# Reading the interface of a DinB minibinder

The target is damage-inducible protein DinB from Gammaproteobacteria.

Target sequence: MLSCFEYKQWADKRTIEAIKLLALEKKDSSAFCLQQLNHMTIVEELFISRIEQRQAPHESTNTVTIPLIEELQERNNRNNLWLQEYLKNNSEVQLQTPISFVFTDGKSGRLTVQEILMHLLTHSSYHRGSIAHALDLAGTAHPVDGLAMYLHQAQPDRREPAEN

Starting binder sequence: MKKTFESMFIQYLKNSYGLDLSSLEDKNLDKILSEEGKEFLKSMIEEYDEEYEDEDVTEKDFVKFMRDLLRELEEKNASPDLMEVVSNFFI

Every structure and binding outcome here is a computed prediction, not a measurement.

## Q11H

Problem: Binder Gln11, in helix 1, rests against target Val64. Does Q11H leave affinity intact?

Solution: No, predicted affinity drops, so Gln11 stays. The variant cannot be placed reliably on the target. Perhaps a rigid ring fits beside Val64 less readily than flexible glutamine.

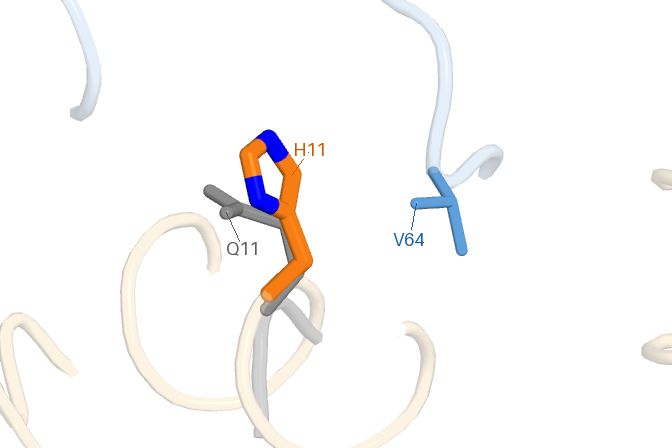
Q11H beside target Val64, with the old side chain gray, the new one orange and target residues blue. Dashes in these pictures mark polar contacts in a single prediction; the discussion ignores those that don't recur across predictions.

## S16R

Problem: Binder Ser16, in helix 1, hydrogen-bonds to target Gln35. Is S16R enhancing, neutral or detrimental?

Solution: Enhancing, in the prediction, and S16R joins the running best. Arginine lies against Gln35 without the hydrogen bond, suggesting that a longer side chain suits this target helix.

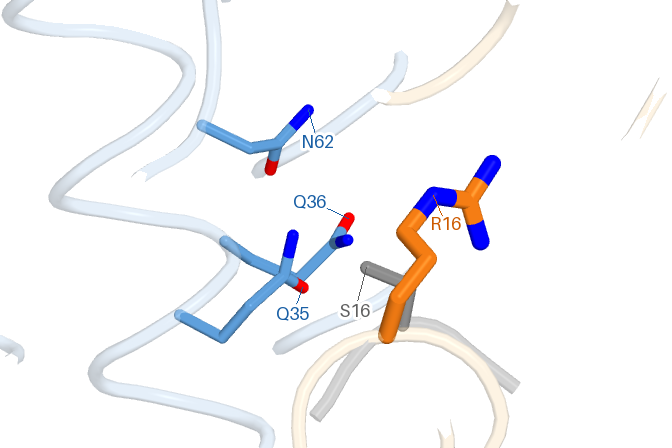
S16R with target Gln35, Gln36 and Asn62.

## R16N

Problem: Binder Arg16 now leans on target Gln35. Would R16N hurt the binder's grip?

Solution: Yes, modelled binding weakens, and Arg16 remains. Asparagine only grazes target Phe32, Gln35, Gln36 and Asn62, possibly because it lacks arginine's reach.

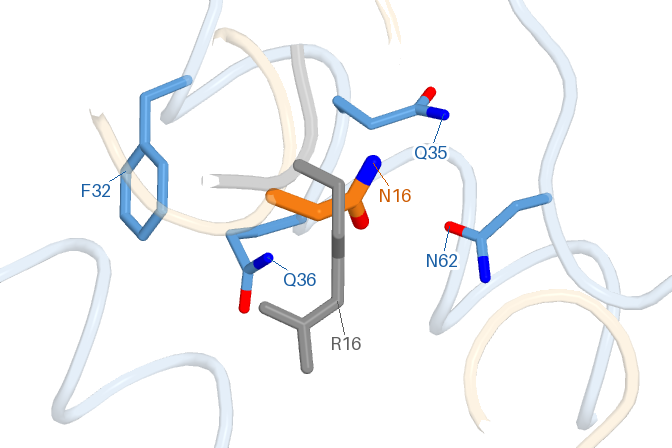
R16N with target Phe32, Gln35, Gln36 and Asn62.

## F89H

Problem: Binder Phe89, in helix 5, packs against target Ser60 and Asn62, while its backbone hydrogen-bonds to Thr61 and Asn62 in the same loop. Would F89H outcompete the running best?

Solution: No, it is predicted to lose. Histidine keeps the same contacts, so they do not explain the decline. Its smaller, more polar ring may cover the loop less well.

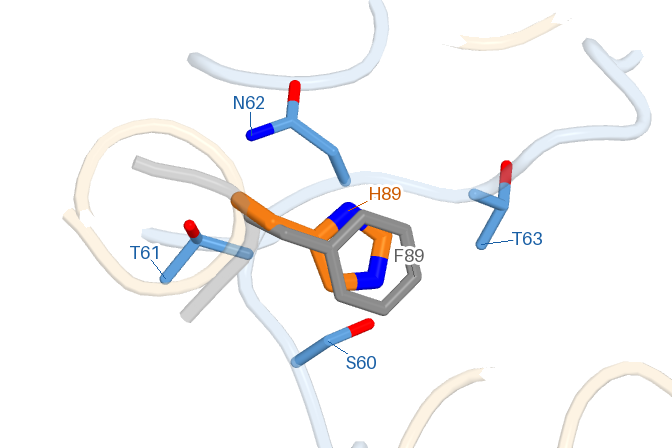
F89H with target Ser60, Thr61, Asn62 and Thr63.

## F90L

Problem: Binder Phe90, in helix 5, presses on target Ser60, Thr104 and Asp105, and its backbone hydrogen-bonds to Thr104. Should we expect F90L to boost binding?

Solution: Yes, a boost is predicted, and F90L is carried forward. Leucine gives up that packing, but its backbone keeps the Thr104 bond and adds bonds to target Thr61. Binder Val63 now meets target Ser60. Binder Phe89 reaches target Val64, trades Ser60 packing for a hydrogen bond and loses its bond to the Thr61 backbone. Less bulk may let the helix settle differently along the loop.

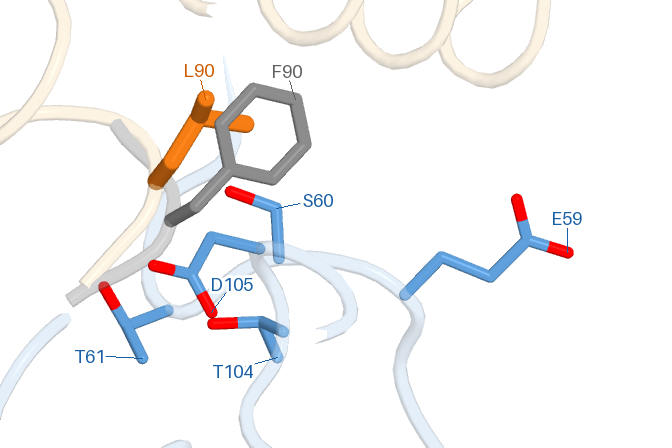
F90L with target Ser60, Thr61, Thr104 and Asp105.

## R16N alongside Leu90

Problem: With Leu90 in the binder, Arg16 still contacts target Gln35. Does R16N cost us anything now?

Solution: Yes, predicted binding declines, and Arg16 is kept. Here asparagine both hydrogen-bonds to Gln35 and packs against it, so lost contact is an incomplete explanation. Arginine's length or charge may matter.

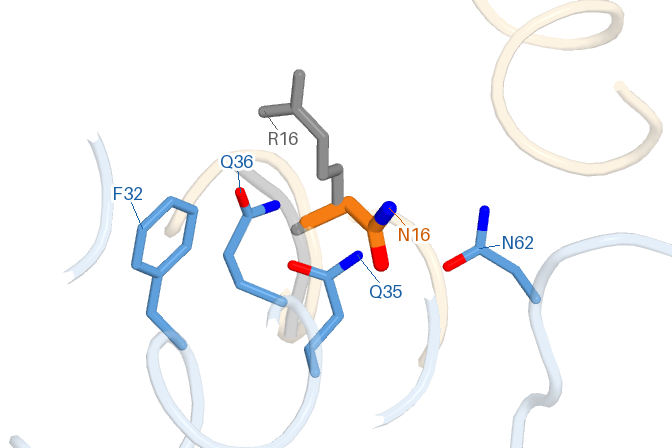
R16N beside target Phe32, Gln35, Gln36 and Asn62.

## R71K

Problem: Binder Arg71, in helix 4, has no lasting target contact. Does R71K leave affinity intact?

Solution: Yes, computed affinity is about the same, and the running best stands. Lysine also stays clear of the target and preserves the charge, which probably explains the tolerance.

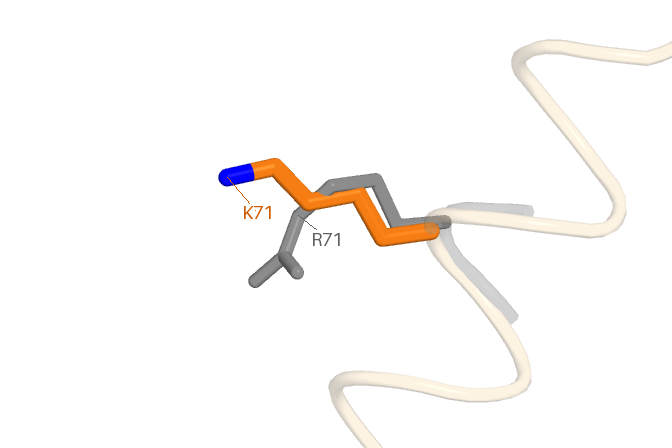
R71K, with no target residue close enough to draw.

## E59L/F89S/I91Y

Problem: Binder Glu59, in helix 4, packs against target Thr63 and Val64 and hydrogen-bonds to Val64 and Thr65. Binder Phe89 lies along target Ser60 through Val64, while the terminal Ile91 bonds to target Thr61 and touches Asp105. Is E59L/F89S/I91Y enhancing, neutral or detrimental?

Solution: Strongly detrimental in the prediction, with no dependable bound arrangement. Losing both a carboxylate and a ring may undermine the hold on the loop, but no substitution can be singled out.

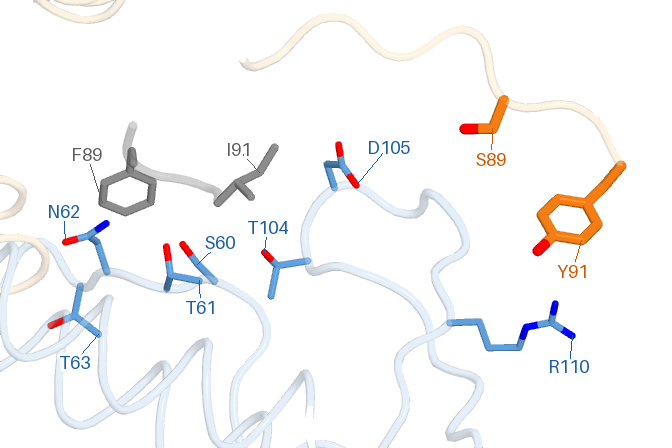
F89S/I91Y overlaid on the earlier pose, with target Ser60 through Thr63, Thr104, Asp105 and Arg110.

## R16N/K42L/L90F

Problem: Binder Arg16 meets target Gln35, Lys42 in binder helix 3 has no steady partner on the target, and the binder's Leu90 backbone bonds to target Thr61 and Thr104. Would R16N/K42L/L90F hurt the grip?

Solution: Yes, predicted binding weakens greatly. Asn16 bonds to Gln35, Leu42 stays unengaged, and Phe90 regains its old packing but loses the Thr61 bonds. Asn16 and Phe90 each fare worse in single comparisons, so both probably contribute.

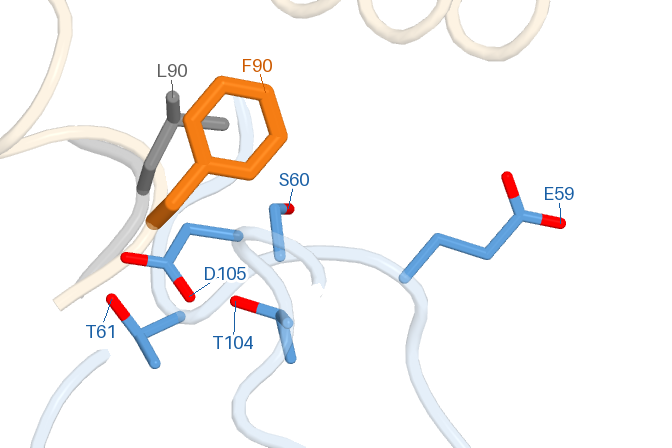
L90F with target Ser60, Thr61, Thr104 and Asp105.

## E74Q

Problem: Binder Glu74, in helix 4, forms a salt bridge with Lys107 on a target strand. Would E74Q outcompete the running best?

Solution: Plausibly not; the predictions look evenly matched, and Glu74 stays. Neutral glutamine only brushes Lys107. The bridge seems to add little, perhaps because water competes for both charges.

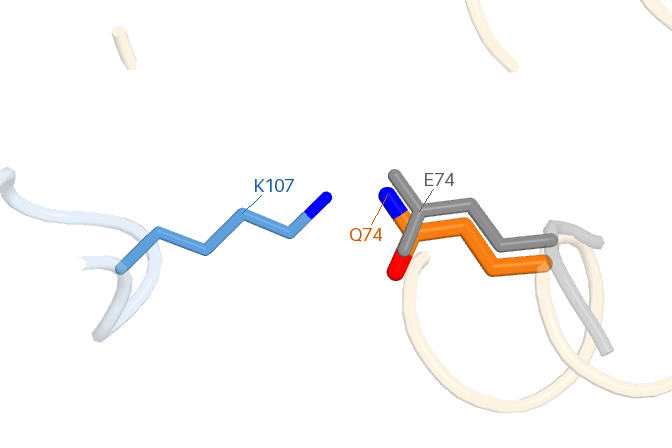
E74Q with target Lys107.

## F89L

Problem: Binder Phe89 covers target Asn62, Thr63 and Val64, with backbone bonds to Ser60, Thr61 and Asn62. Should we expect F89L to boost binding?

Solution: No, expect a steep decline. Leucine keeps backbone bonds to Thr61 and Asn62 but packs only against Asn62, and binder Leu90 loses its Thr61 bonds. A broad ring apparently supplies something that hydrophobicity alone does not.

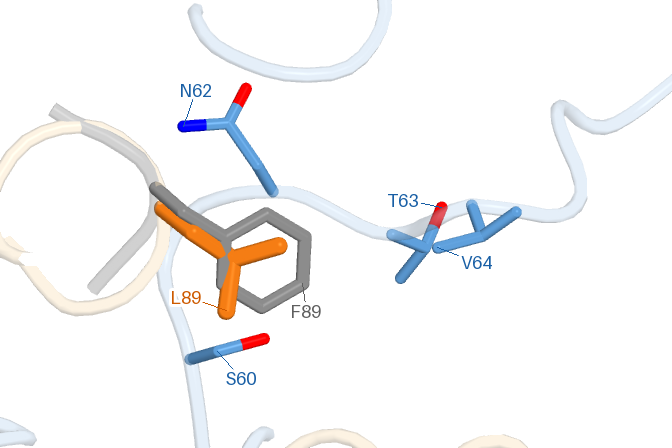
F89L with target Ser60, Asn62, Thr63 and Val64.

## M8I/E59L/I91A

Problem: Binder Met8, in helix 1, touches target Val64. Binder Glu59 holds target Thr63 through Thr65, and binder Ile91 meets target Thr61 and Asp105. Does M8I/E59L/I91A cost us anything?

Solution: Yes, much predicted binding is lost, and the binder's placement becomes uncertain. Leucine cannot replace glutamate's side-chain hydrogen bonds. Both designs containing E59L fare badly, which makes it a suspect, though it is never tested alone.

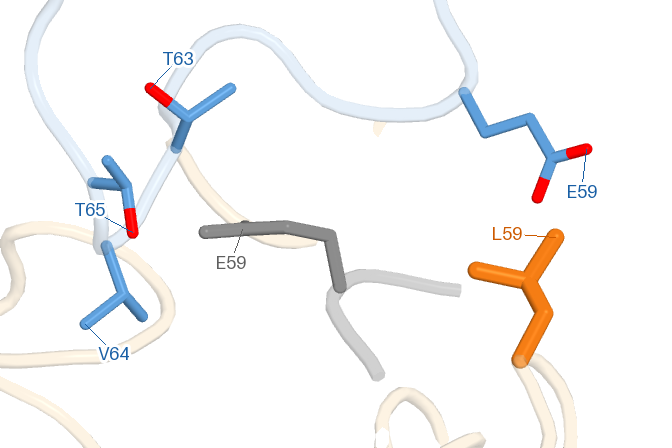
Binder E59L overlaid on the earlier pose, with target Glu59, Thr63, Val64 and Thr65.

## D56E/R67Y/N88D

Problem: Asp56, in a binder loop, has no steady target contact. Binder Arg67, in helix 4, hydrogen-bonds to the backbones of target Glu59 and Thr104. The backbone of binder Asn88, in helix 5, bonds to target Asn62. Does D56E/R67Y/N88D leave affinity intact?

Solution: Predicted affinity actually increases, and all three enter the running best. Glu56 remains unengaged and Asp88 keeps its bond. Tyr67 preserves arginine's bonds, adds another to Thr104 and packs against target Thr104 and Asp105. Elsewhere, binder Phe89 regains packing with target Ser60, while some hydrogen bonds to target Ser60, Thr61 and Thr65 disappear. Tyrosine's ring and hydroxyl could explain the gain, but the substitutions are not separated.

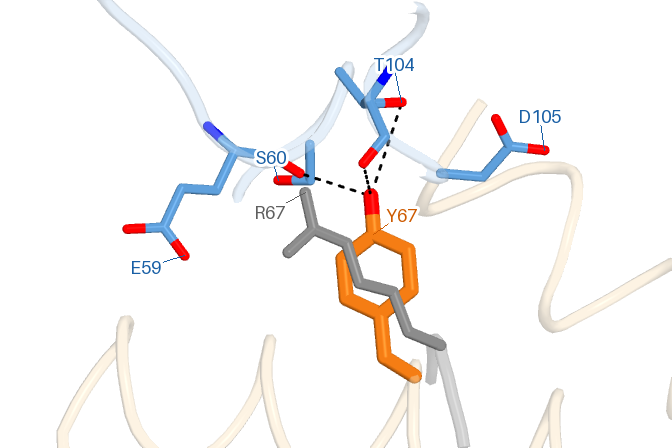
R67Y with target Glu59, Ser60, Thr104 and Asp105.

## M83L

Problem: Binder Met83, in helix 5, makes no persistent target contact. Is M83L enhancing, neutral or detrimental?

Solution: Neutral, as modelled, so Met83 remains. Leucine is likewise off the interface and probably serves as a similar hydrophobic filler.

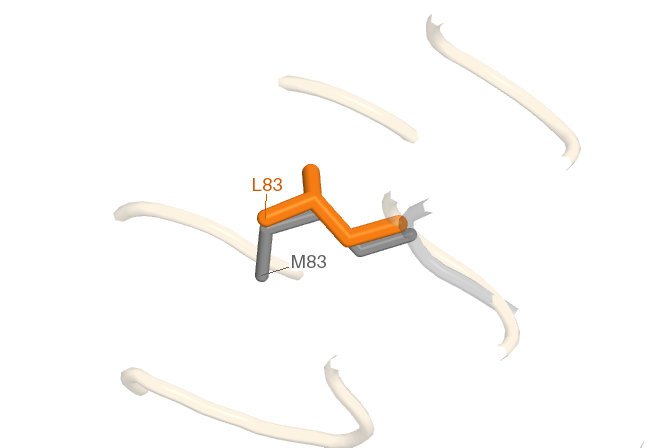
M83L, with no target residue near enough to show.

## F89W/L90R/I91M

Problem: Binder Phe89 spans target Ser60 through Val64, Leu90 bonds to target Thr61 and Thr104, and Ile91 touches target Asp105. Would F89W/L90R/I91M hurt the grip?

Solution: Yes, modelled binding weakens sharply. Trp89 retains only packing with Ser60 and Asn62, Arg90 and Met91 merely skim the target, and binder Tyr67 loses its bonds to the target backbone. Together, the substitutions may dislodge the binder's tail.

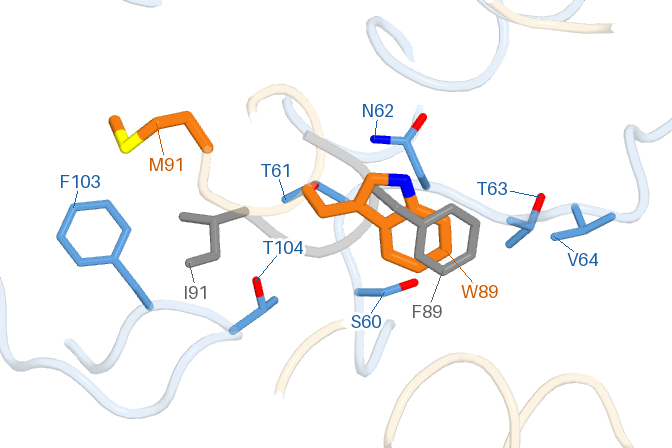
F89W/I91M with target Ser60 through Val64, Phe103 and Thr104.

## D88S/L90F/I91Q

Problem: The binder's backbone bonds from Asp88 to target Asn62 and from Leu90 to target Thr61 and Thr104, while Ile91 rests on target Asp105. Would D88S/L90F/I91Q outcompete the running best?

Solution: No, it is predicted to lose by a wide margin. Ser88 disengages, Phe90 bonds only to Thr61, and the Gln91 backbone reaches target His39. Binder Phe89 also leaves target Thr63 and Val64, suggesting that the whole tail shifts.

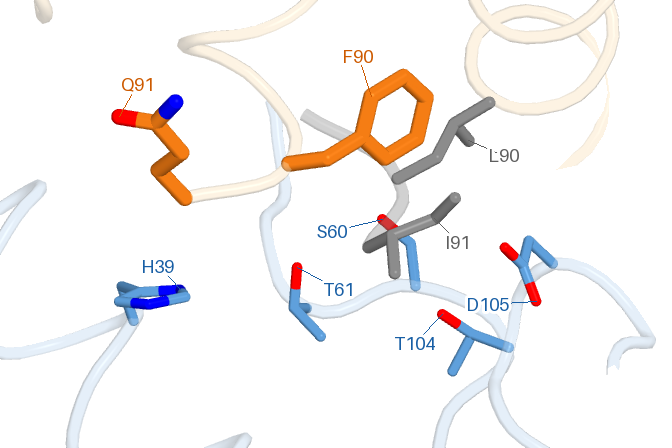
L90F/I91Q with target His39, Ser60, Thr61, Thr104 and Asp105.

## N15Y/F62M/L90Q

Problem: Binder Asn15, in helix 1, touches target Gln35 and bonds to the backbone of target Val64. Binder Phe62, in helix 4, also contacts Val64, and binder Leu90 bonds to target Thr61 and Thr104. Should we expect N15Y/F62M/L90Q to boost binding?

Solution: No, expect a large decline. No trustworthy complex emerges, so the cause is unresolved. Tyrosine might crowd Val64 just as methionine removes an aromatic neighbor.

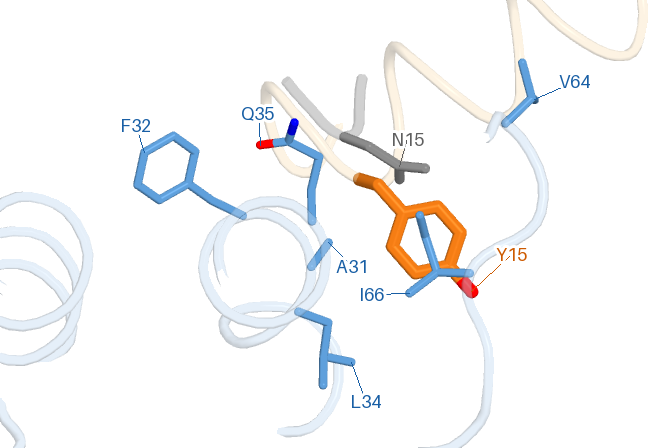
N15Y with target Ala31, Phe32, Leu34, Gln35, Val64 and Ile66.

## L90I

Problem: Binder Leu90 engages target Thr61 and Thr104 through its backbone. Does L90I cost us anything?

Solution: Yes, predicted binding falls greatly, and Leu90 stays. Isoleucine keeps both bonds and adds packing with target Thr104 and Asp105. Binder Tyr67 loses a bond to Thr104, though others appear elsewhere. The contacts hardly explain so large a loss, but branching near the backbone may strain this helix end.

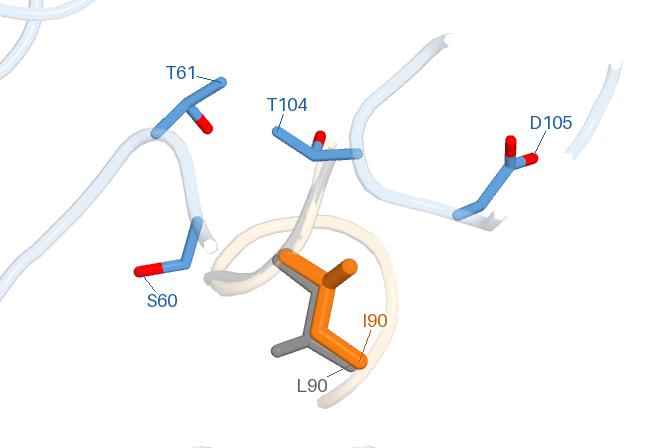
L90I with target Ser60, Thr61, Thr104 and Asp105.

## What DinB wants from a binder

The best design carries S16R/D56E/R67Y/N88D/F90L. It is predicted to bind far better than the start, with a confidently modelled interface.

Final sequence: MKKTFESMFIQYLKNRYGLDLSSLEDKNLDKILSEEGKEFLKSMIEEYDEEYEDEEVTEKDFVKFMYDLLRELEEKNASPDLMEVVSDFLI

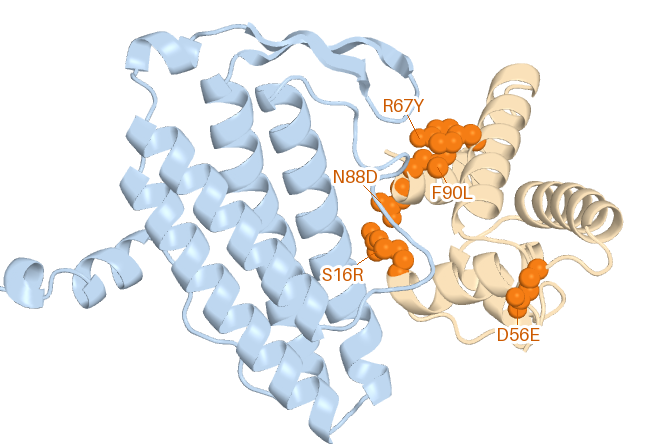
The final complex, with the target pale blue, the binder pale orange and changed side chains as orange spheres.

The predictions favor a binder that holds the target loop from Glu59 to Thr65 and reaches Thr104 and Asp105. Binder positions 88 to 90 supply backbone hydrogen bonds, best supported by phenylalanine at 89 and leucine at 90. Long, charged arginine is preferred at binder position 16, facing target Gln35. Tyrosine at binder position 67 offers packing and hydrogen bonding, although its benefit is seen only alongside Glu56 and Asp88.

Around target Val64, the predictions favor keeping the binder's hydrophobic Met8 and Phe62 and polar Gln11, Asn15 and Glu59, of which only Gln11 is tested alone. Conservative substitutions at binder positions 71, 74 and 83 make little difference. The predictions argue against histidine at 11, asparagine at 16, histidine or leucine at 89, phenylalanine or isoleucine at 90, and replacing several tail residues at once.